Interviewer: The target is CRISPR-associated endoribonuclease Cas2: MYLIVVYDVDVSRVNSVRKTLRQFLNWIQNSVFEGELAESDFLELKDRLKKITKGEDSIIFFKFKAKYSFEKIIVGKDKSPVDNLI

The starting nanobody, numbered sequentially, is: QVQLVESGGGLVQAGGSLRLSCAASGFTSRLKFFWWYRQAPGKEREWVAAILTDDTVTWYADSVKGRFTISRDNAKNTVYLQMNSLKPEDTAVYYCNVYLIGRPRGVLEYWGQGTQVTVSA

Here is the predicted structure of the unmutated complex.
């Protein structure tokens, strides 16, 4: 599968998150990694990231299937309800 | 409030070109991840292209690589989709979508109303 990972993680944890992602994916820019992973490696990556992040962190996986669809998977804080207080 | 407005759709002959625009308003300083999707009648919505607006990274579906180009104008908060070498199979309603990524609220998602693209044989 092909993944795009975008994250916003507290400065105290960002180095650990980047080091973990670098073991599985290619660093593209500041908060972006991407690359191809087997399903077992993706599950391991998710598990490792859950252990080193907190509920205030946001990590989004965009998982590309064969050409027509993808799944969105969030590790850490899920997206809020529709909220215009931003 | 966040609003997305698509424009630039229309009727075009096969082989022709169109440029779609997605004008965005109401944003914060959050990281913005813009997507174009399309949906043909009786089919599931599918992604087409994506751009991370604070970076220069873009993504394309295999069906549109080499024909479509996503770009942005940060000063106008506008994302574009240049569609060249259009085919009848590109006929769909095209939707702009944005993910706002940041703390403390995590990820927020917004959609536009869509713009019709029709490619005649």
């Amino acid at each position: 599968m092909y993944l795009i990972v975008v994250y916003d993680v507290d400065v105290s944890r960002v180095n650990s998150v980047r080091k973990t992602l670098r073991q599985f994916l290619n660093w593209i820019q500041n908060s972006v990694f991407e690359g191809e992973l087997a399903e077992s490696d993706f599950l391991e990556l998710k598990d490792r990231l859950k252990k080193i992040t907190k509920g205030e962190d946001s990590i989004i996986f965009f998982k590309f299937k064969a050409k027509y669809s993808f799944e969105k998977i969030i590790v850490g804080k899920d997206k809020s309800p529709v909220d215009n207080l931003i | 409030q966040v609003q997305l407005v698509e424009s630039g759709g229309g009727l075009v002959q096969a082989g022709g070109s169109l440029r779609l625009s997605c004008a965005a308003s109401g944003f914060t300083s959050r990281l913005k991840f813009f997507w174009w999707y399309r949906q043909a009648p009786g089919k599931e919505r599918e992604w087409v292209a994506a751009i991370l607006t604070d970076d220069t990274v873009t993504w394309y579906a295999d069906s549109v690589k080499g024909r479509f180009t996503i770009s942005r104008d940060n000063a106008k908060n506008t994302v574009y989709l240049q569609m060249n070498s259009l085919k009848p199979e590109d006929t769909a309603v095209y939707y702009c979508n944005v993910y706002l990524i940041g703390r403390p609220r995590g990820v927020l998602e917004y959609w536009g109303q869509g713009t019709q693209v029709t490619v005649s044989a």

Designer: Every structure and binding outcome here is a model's informed guess, not a measurement.

Interviewer: What is the verdict on F33→V with W59→I: tighter, looser or the same?

Designer: About the same, as predicted, so the baseline stands. In CDR1, V33 keeps target F62 but loses V6. In CDR2, I59 keeps target I4, trading V32 and a hydrogen bond to E34 for F64 and F70. The pose shifts, and new hydrogen bonds to target Q29 and I73 may offset the losses.

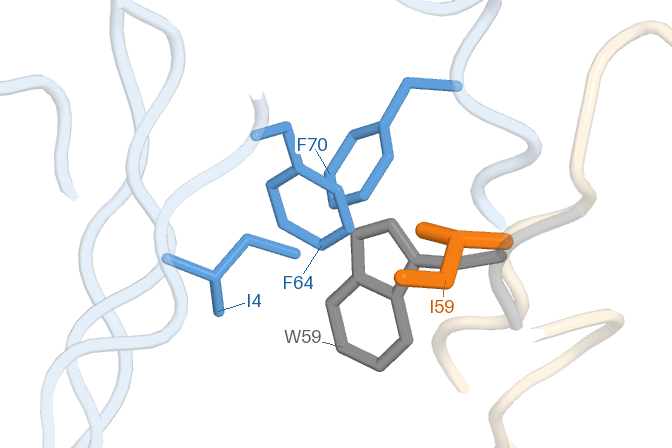
W59→I near target I4, F64 and F70, with the old binder overlaid on the new pose; old side chains are gray, new ones orange and target residues blue. Only one of the repeated predictions is pictured each time, with dashes for its possible hydrogen bonds; the text follows the consensus of the predictions, so the two can differ.

Interviewer: Is the variant with F33→Y and G102→A going to bind worse?

Designer: Yes, predictably worse in the model, which cannot place it confidently. Tyrosine adds a hydroxyl near the target's hydrophobic V6 and F62, and alanine adds bulk where CDR3 grazes target D8 and S58. Either could be responsible.

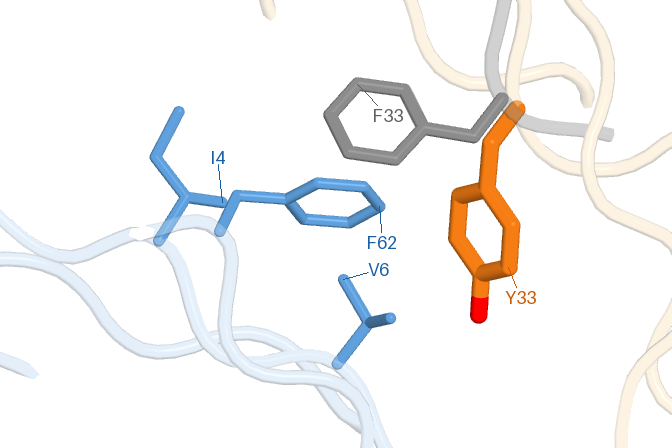
F33→Y near target I4, V6 and F62.

Interviewer: Do D55→E and P104→R make a better binder?

Designer: Yes, by prediction, and this becomes the baseline. P104 in CDR3 has no stable contact, whereas R104 forms a salt bridge and a backbone hydrogen bond with target E56. Replacing proline frees a backbone NH and supplies a complementary charge, which plausibly helps. E55 in CDR2 makes no lasting contact here, though its share cannot be separated.

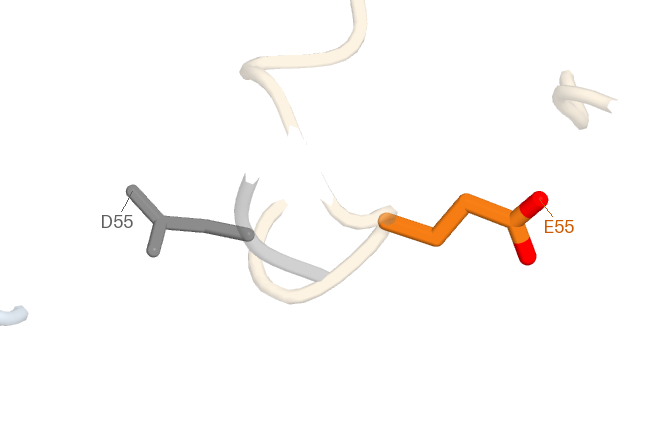
D55→E, with the old binder overlaid on the new pose and no target residue close enough to draw.

Interviewer: Do F33→M and L108→D enhance affinity over the baseline?

Designer: Yes, predicted affinity rises, and both carry forward. M33 keeps only target F62, giving up I4 and V6, but binder W35 gains target F70. In CDR3, D108 hydrogen-bonds to target S80, where leucine had no regular partner. These gains may outweigh the lost packing and a lost salt bridge between binder R103 and target D8.

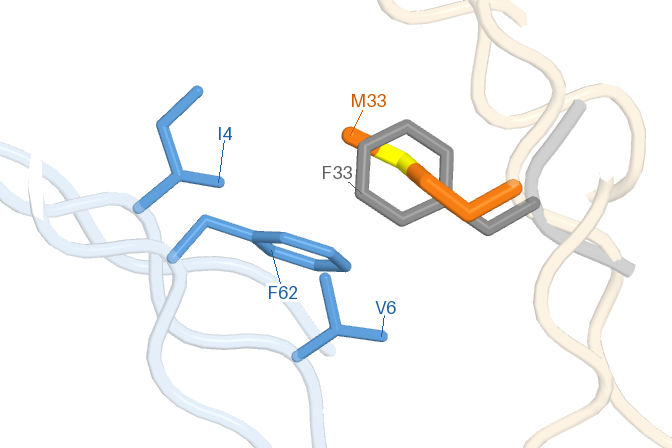
F33→M near target I4, V6 and F62.

Interviewer: Tighter, looser or the same with G102→S and D108→Y?

Designer: Looser, the model says. S102 preserves the backbone hydrogen bond to target S58, while Y108 exchanges the bond to target S80 for packing against K79. That may be a poor trade, or serine may suit the loop less than glycine.

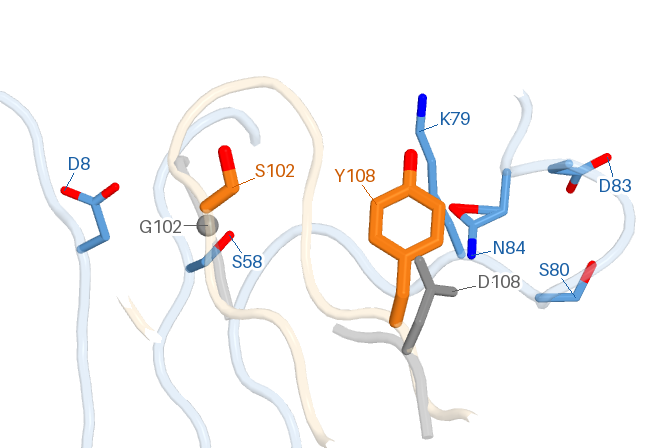
D108→Y and G102→S near target D8, S58, K79 and S80.

Interviewer: Will L52→V, Y99→V and R104→A weaken binding?

Designer: Yes, the predicted loss is large. Y99 in CDR3 spans target I60, F62 and K72, but the shorter valine reaches only F62. A104 keeps its backbone bond to target E56 without the positive charge. V52 in CDR2 packs against target V32, while binder E55 loses the bonds it has by now formed with target S31. Reduced hydrophobic coverage is one likely cost.

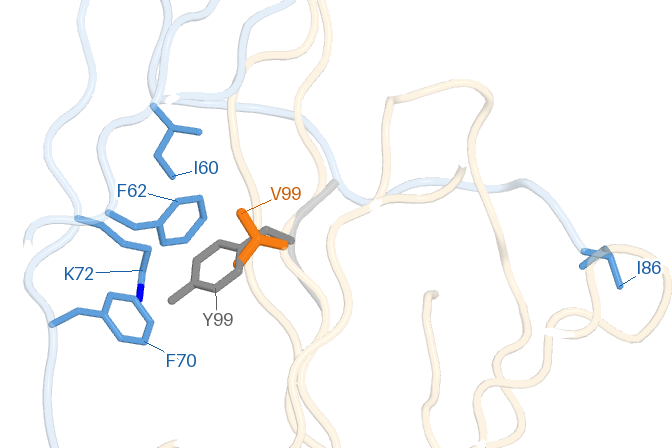
Y99→V near target I60, F62 and K72.

Interviewer: Do W59→Y, R103→A and G106→S improve the binder?

Designer: No, it is modelled as far worse, with no reliable pose. Alanine cannot make R103's salt bridges from CDR3 to target D10 and E56. Tyrosine alters the ring that meets target I4, V32 and E34, and G106 only brushed the target. I suspect the lost charge, but it is not isolated.

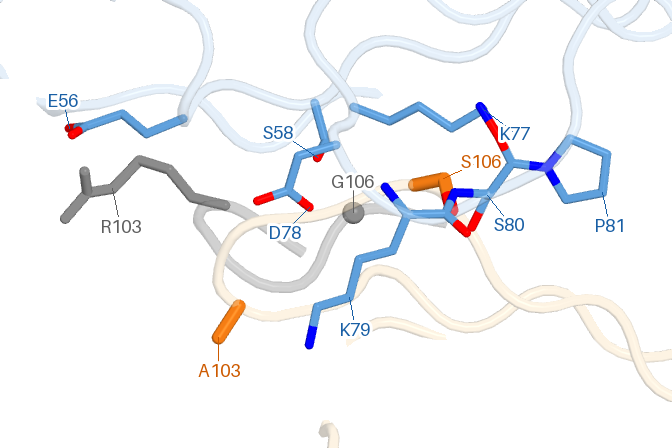
R103→A and G106→S near target E56, S58 and K77, with the variant overlaid on the baseline pose.

Interviewer: Is affinity enhanced by M33→Q and Y99→D?

Designer: No, it is expected to fall sharply, and the pose is uncertain. Both original side chains rest on target F62. Burying an amide and a carboxylate there would probably cost them their water without offering polar partners.

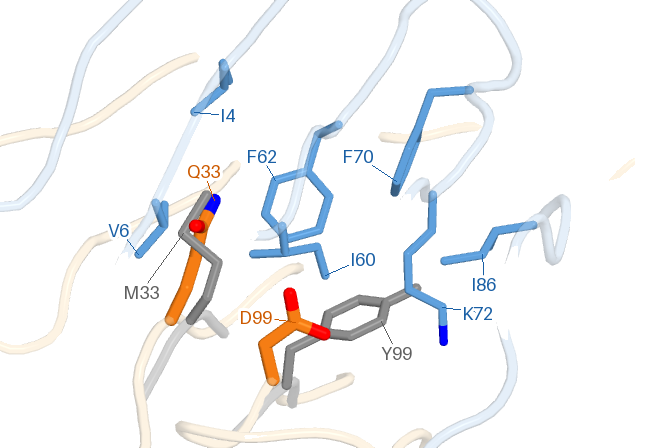
Y99→D and M33→Q near target I60 and F62, with the variant overlaid on the baseline pose.

Interviewer: What is your call on E55→D, V57→I and G102→S?

Designer: Looser predicted binding. E55 lies along target Q29, N30 and S31, hydrogen-bonding to the last two. Aspartate, one carbon shorter, retains only the Q29 contact, suggesting that reach matters. I57 in CDR2 adds target V32 and S102 keeps its backbone bond, but the combination is dropped.

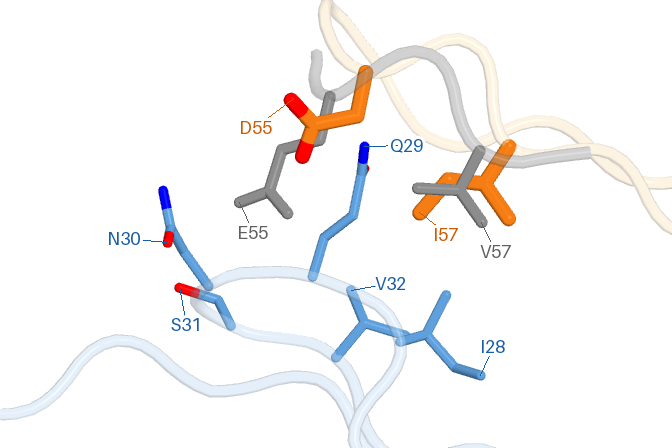
E55→D and V57→I near target I28, Q29, N30, S31 and V32.

Interviewer: Does binding suffer with G102→L, R103→S and R104→S?

Designer: Yes, severely in the prediction, and no dependable pose emerges. The loop loses both positive charges beside the target's acidic D8, D10 and E56, while leucine adds bulk next to target S58. Charge and loop shape could both contribute.

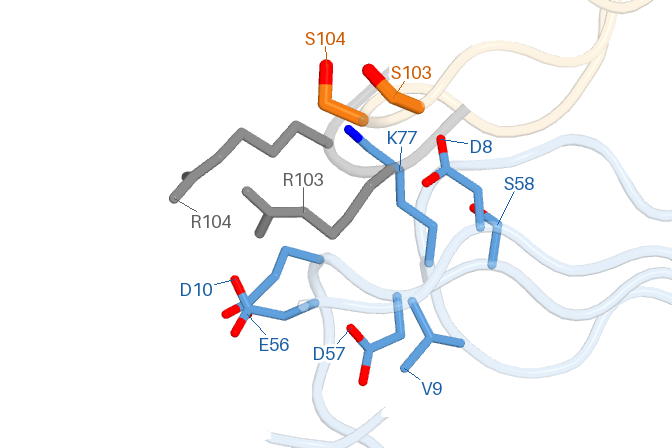
R103→S and R104→S near target D8, D10 and E56.

Interviewer: Do W35→R and R103→G give a better binder?

Designer: No, a much worse one by computation, without a trustworthy pose. W35 in CDR1 sits against target F62, F64 and F70, so arginine puts a charge into an aromatic cluster. Glycine at 103 meanwhile removes the charge facing the acidic patch. Both changes look unfavorable.

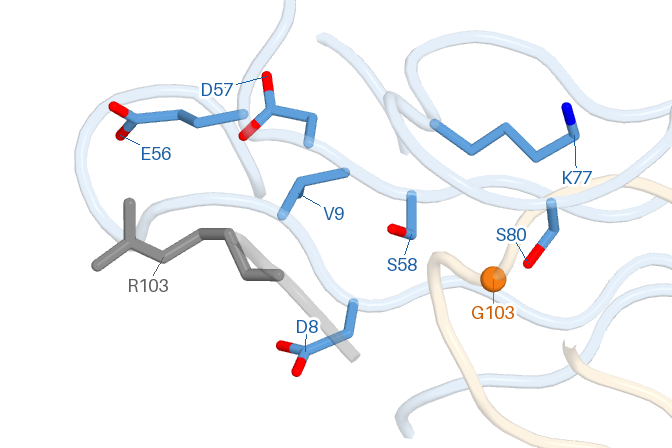
R103→G near target D8, V9 and E56, with the variant overlaid on the baseline pose.

Interviewer: Do I101→W and V107→G raise affinity?

Designer: No, modelled affinity is greatly diminished. In CDR3, W101 meets the same target V6 and I60 as isoleucine, while G107 loses target I74. The pose moves, and the loop's hydrogen bonds to target S58 and S80 disappear. Extra bulk at one site and missing support at the other may unseat it.

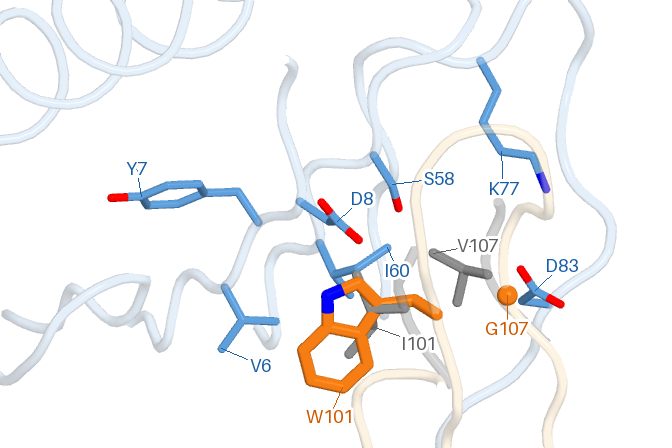
I101→W and V107→G near target V6, S58 and I60.

Interviewer: Tighter, looser or unchanged with G102→Y and R104→K?

Designer: Looser, according to the model. Both keep their backbone bonds, to target S58 and E56 respectively, and lysine keeps the charge. Binder D108 loses target S80, while framework W47 gains target Y68. The contacts do not clearly explain the decline.

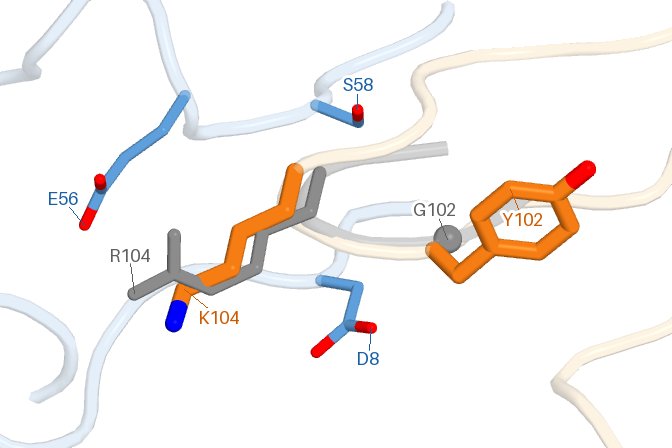
R104→K and G102→Y near target D8, E56 and S58.

Interviewer: Is the variant with R104→H and V107→W going to bind worse?

Designer: Yes, that is the prediction. H104 keeps the backbone bond to target E56, and W107 extends from target I74 to I60, K72 and D78. But binder W35 loses target F70, and binder W47 and E55 each lose a bond to the target's backbone. Local gains may come at the expense of fit elsewhere.

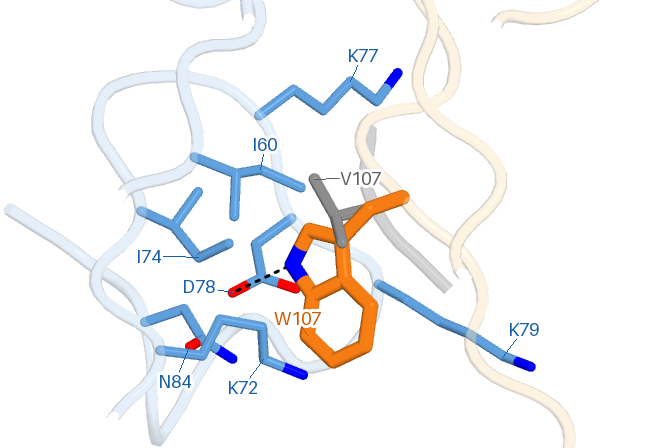
V107→W near target I60, K72, I74 and D78.

Interviewer: Do G102→S and V107→L make it a better binder?

Designer: No, a worse one in the model. S102 loses the backbone bond to target S58 this time. L107 moves from target I74 to I60, while binder Y99 loses I60 and D108 loses target S80. Leucine may compete with Y99, though serine at 102 is a recurring suspect.

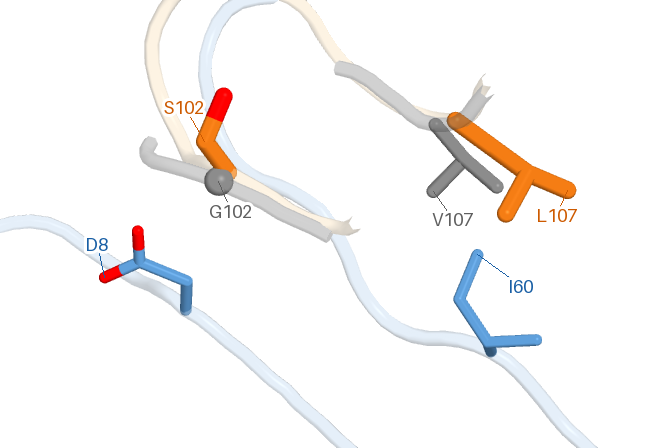
V107→L and G102→S near target D8 and I60, with the old binder overlaid on the new pose.

Interviewer: Do E55→D, Y99→T and G106→Q enhance affinity?

Designer: No, the computed drop is steep, and the placement is unreliable. Aspartate again shortens the reach toward target N30 and S31. Threonine removes the ring covering target I60 and F62, and glutamine may restrict the loop. Their effects cannot be untangled.

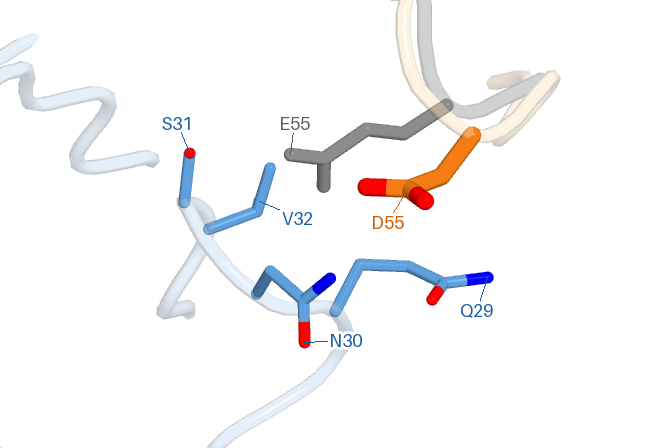
E55→D near target Q29, N30 and S31, with the variant overlaid on the baseline pose.

Interviewer: What is the verdict on S29→A, T53→V and V107→I?

Designer: Tighter, as predicted, making this the baseline. The pose shifts, and I107 packs against target S58 and I60 instead of I74. Isoleucine keeps valine's branching near the backbone and adds a carbon, which may fit better than leucine or tryptophan. Binder positions 29 in CDR1 and 53 in CDR2 have no consistent contact before or after, but could act indirectly.

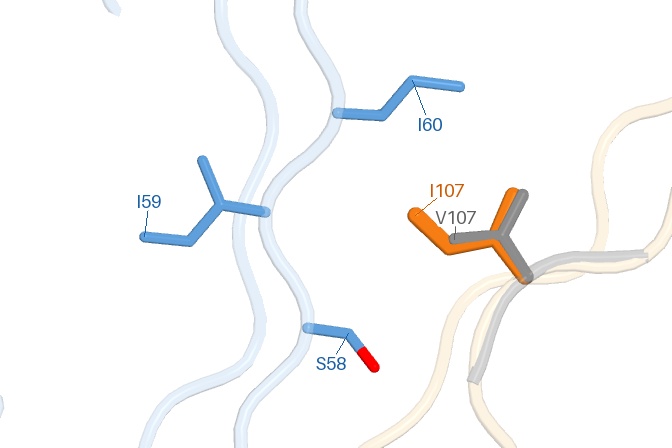
V107→I near target S58, I59 and I60, with the old binder overlaid on the new pose.

Interviewer: Will Y99→P, R104→T and G106→L bind worse?

Designer: Yes, far worse by prediction, with no convincing pose. Proline removes the ring against target I60 and F62 and constrains the backbone. Threonine removes the charge near target E56, and leucine replaces a flexible glycine beside target S58. Any of these could disturb CDR3.

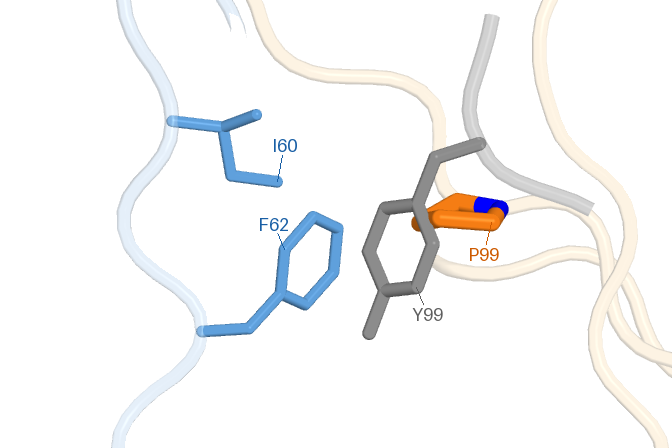
Y99→P near target I60 and F62, with the variant overlaid on the baseline pose.

Interviewer: Do L31→Q and R103→K improve the binder?

Designer: No, it is predicted to be much worse. Position 31 in CDR1 only skims the target either way. K103 keeps target D8 and V9 but loses the salt bridges to D10 and E56, although binder R104 picks up D10. Arginine's broad, forked tip may span these acids as lysine cannot, though Q31 could also contribute.

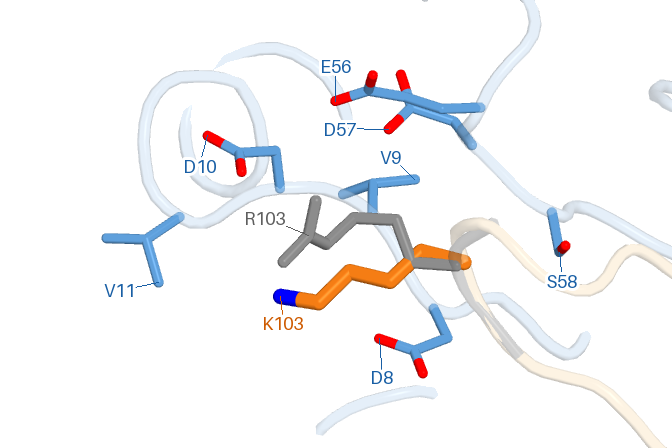
R103→K near target D8, V9, D10 and E56, with the old binder overlaid on the new pose.

Interviewer: Which design is best overall?

Designer: The one carrying S29→A, F33→M, T53→V, D55→E, P104→R, V107→I and L108→D. It is predicted to bind far better than the start, with moderate confidence in the interface.

Its sequence is: QVQLVESGGGLVQAGGSLRLSCAASGFTARLKMFWWYRQAPGKEREWVAAILVDETVTWYADSVKGRFTISRDNAKNTVYLQMNSLKPEDTAVYYCNVYLIGRRRGIDEYWGQGTQVTVSA

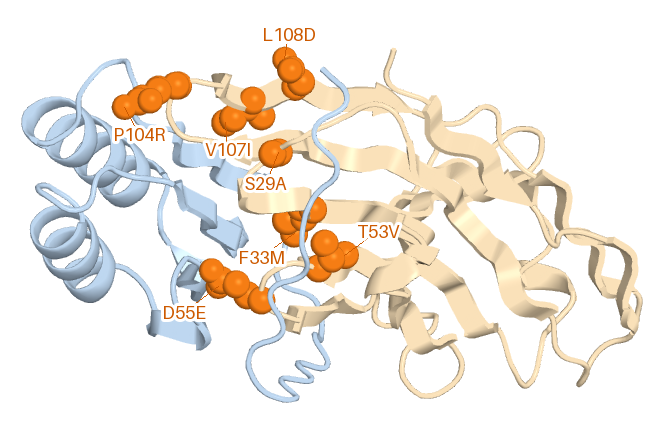
The final complex, with the target pale blue, the binder pale orange and side chains changed from the start as orange spheres.

Interviewer: What does this target want from a binder?

Designer: The predictions favor hydrophobic coverage of target I4, V6, I60, F62, F64 and F70. The binder supplies it through aromatic W35, W47, W59 and Y99, with medium-sized nonpolar M33, I101 and I107. At the acidic edge, target D8, D10 and E56 favor binder R103, with R104 pairing its backbone with E56. Binder G102 bonds to target S58, and E55 has the length to reach target N30 and S31.

They argue against polar or charged side chains facing the hydrophobic patch, shrinking Y99, shortening E55, enlarging G102 or replacing either CDR3 arginine, even with lysine. Every trial combines edits, so these preferences are inferences from recurring patterns.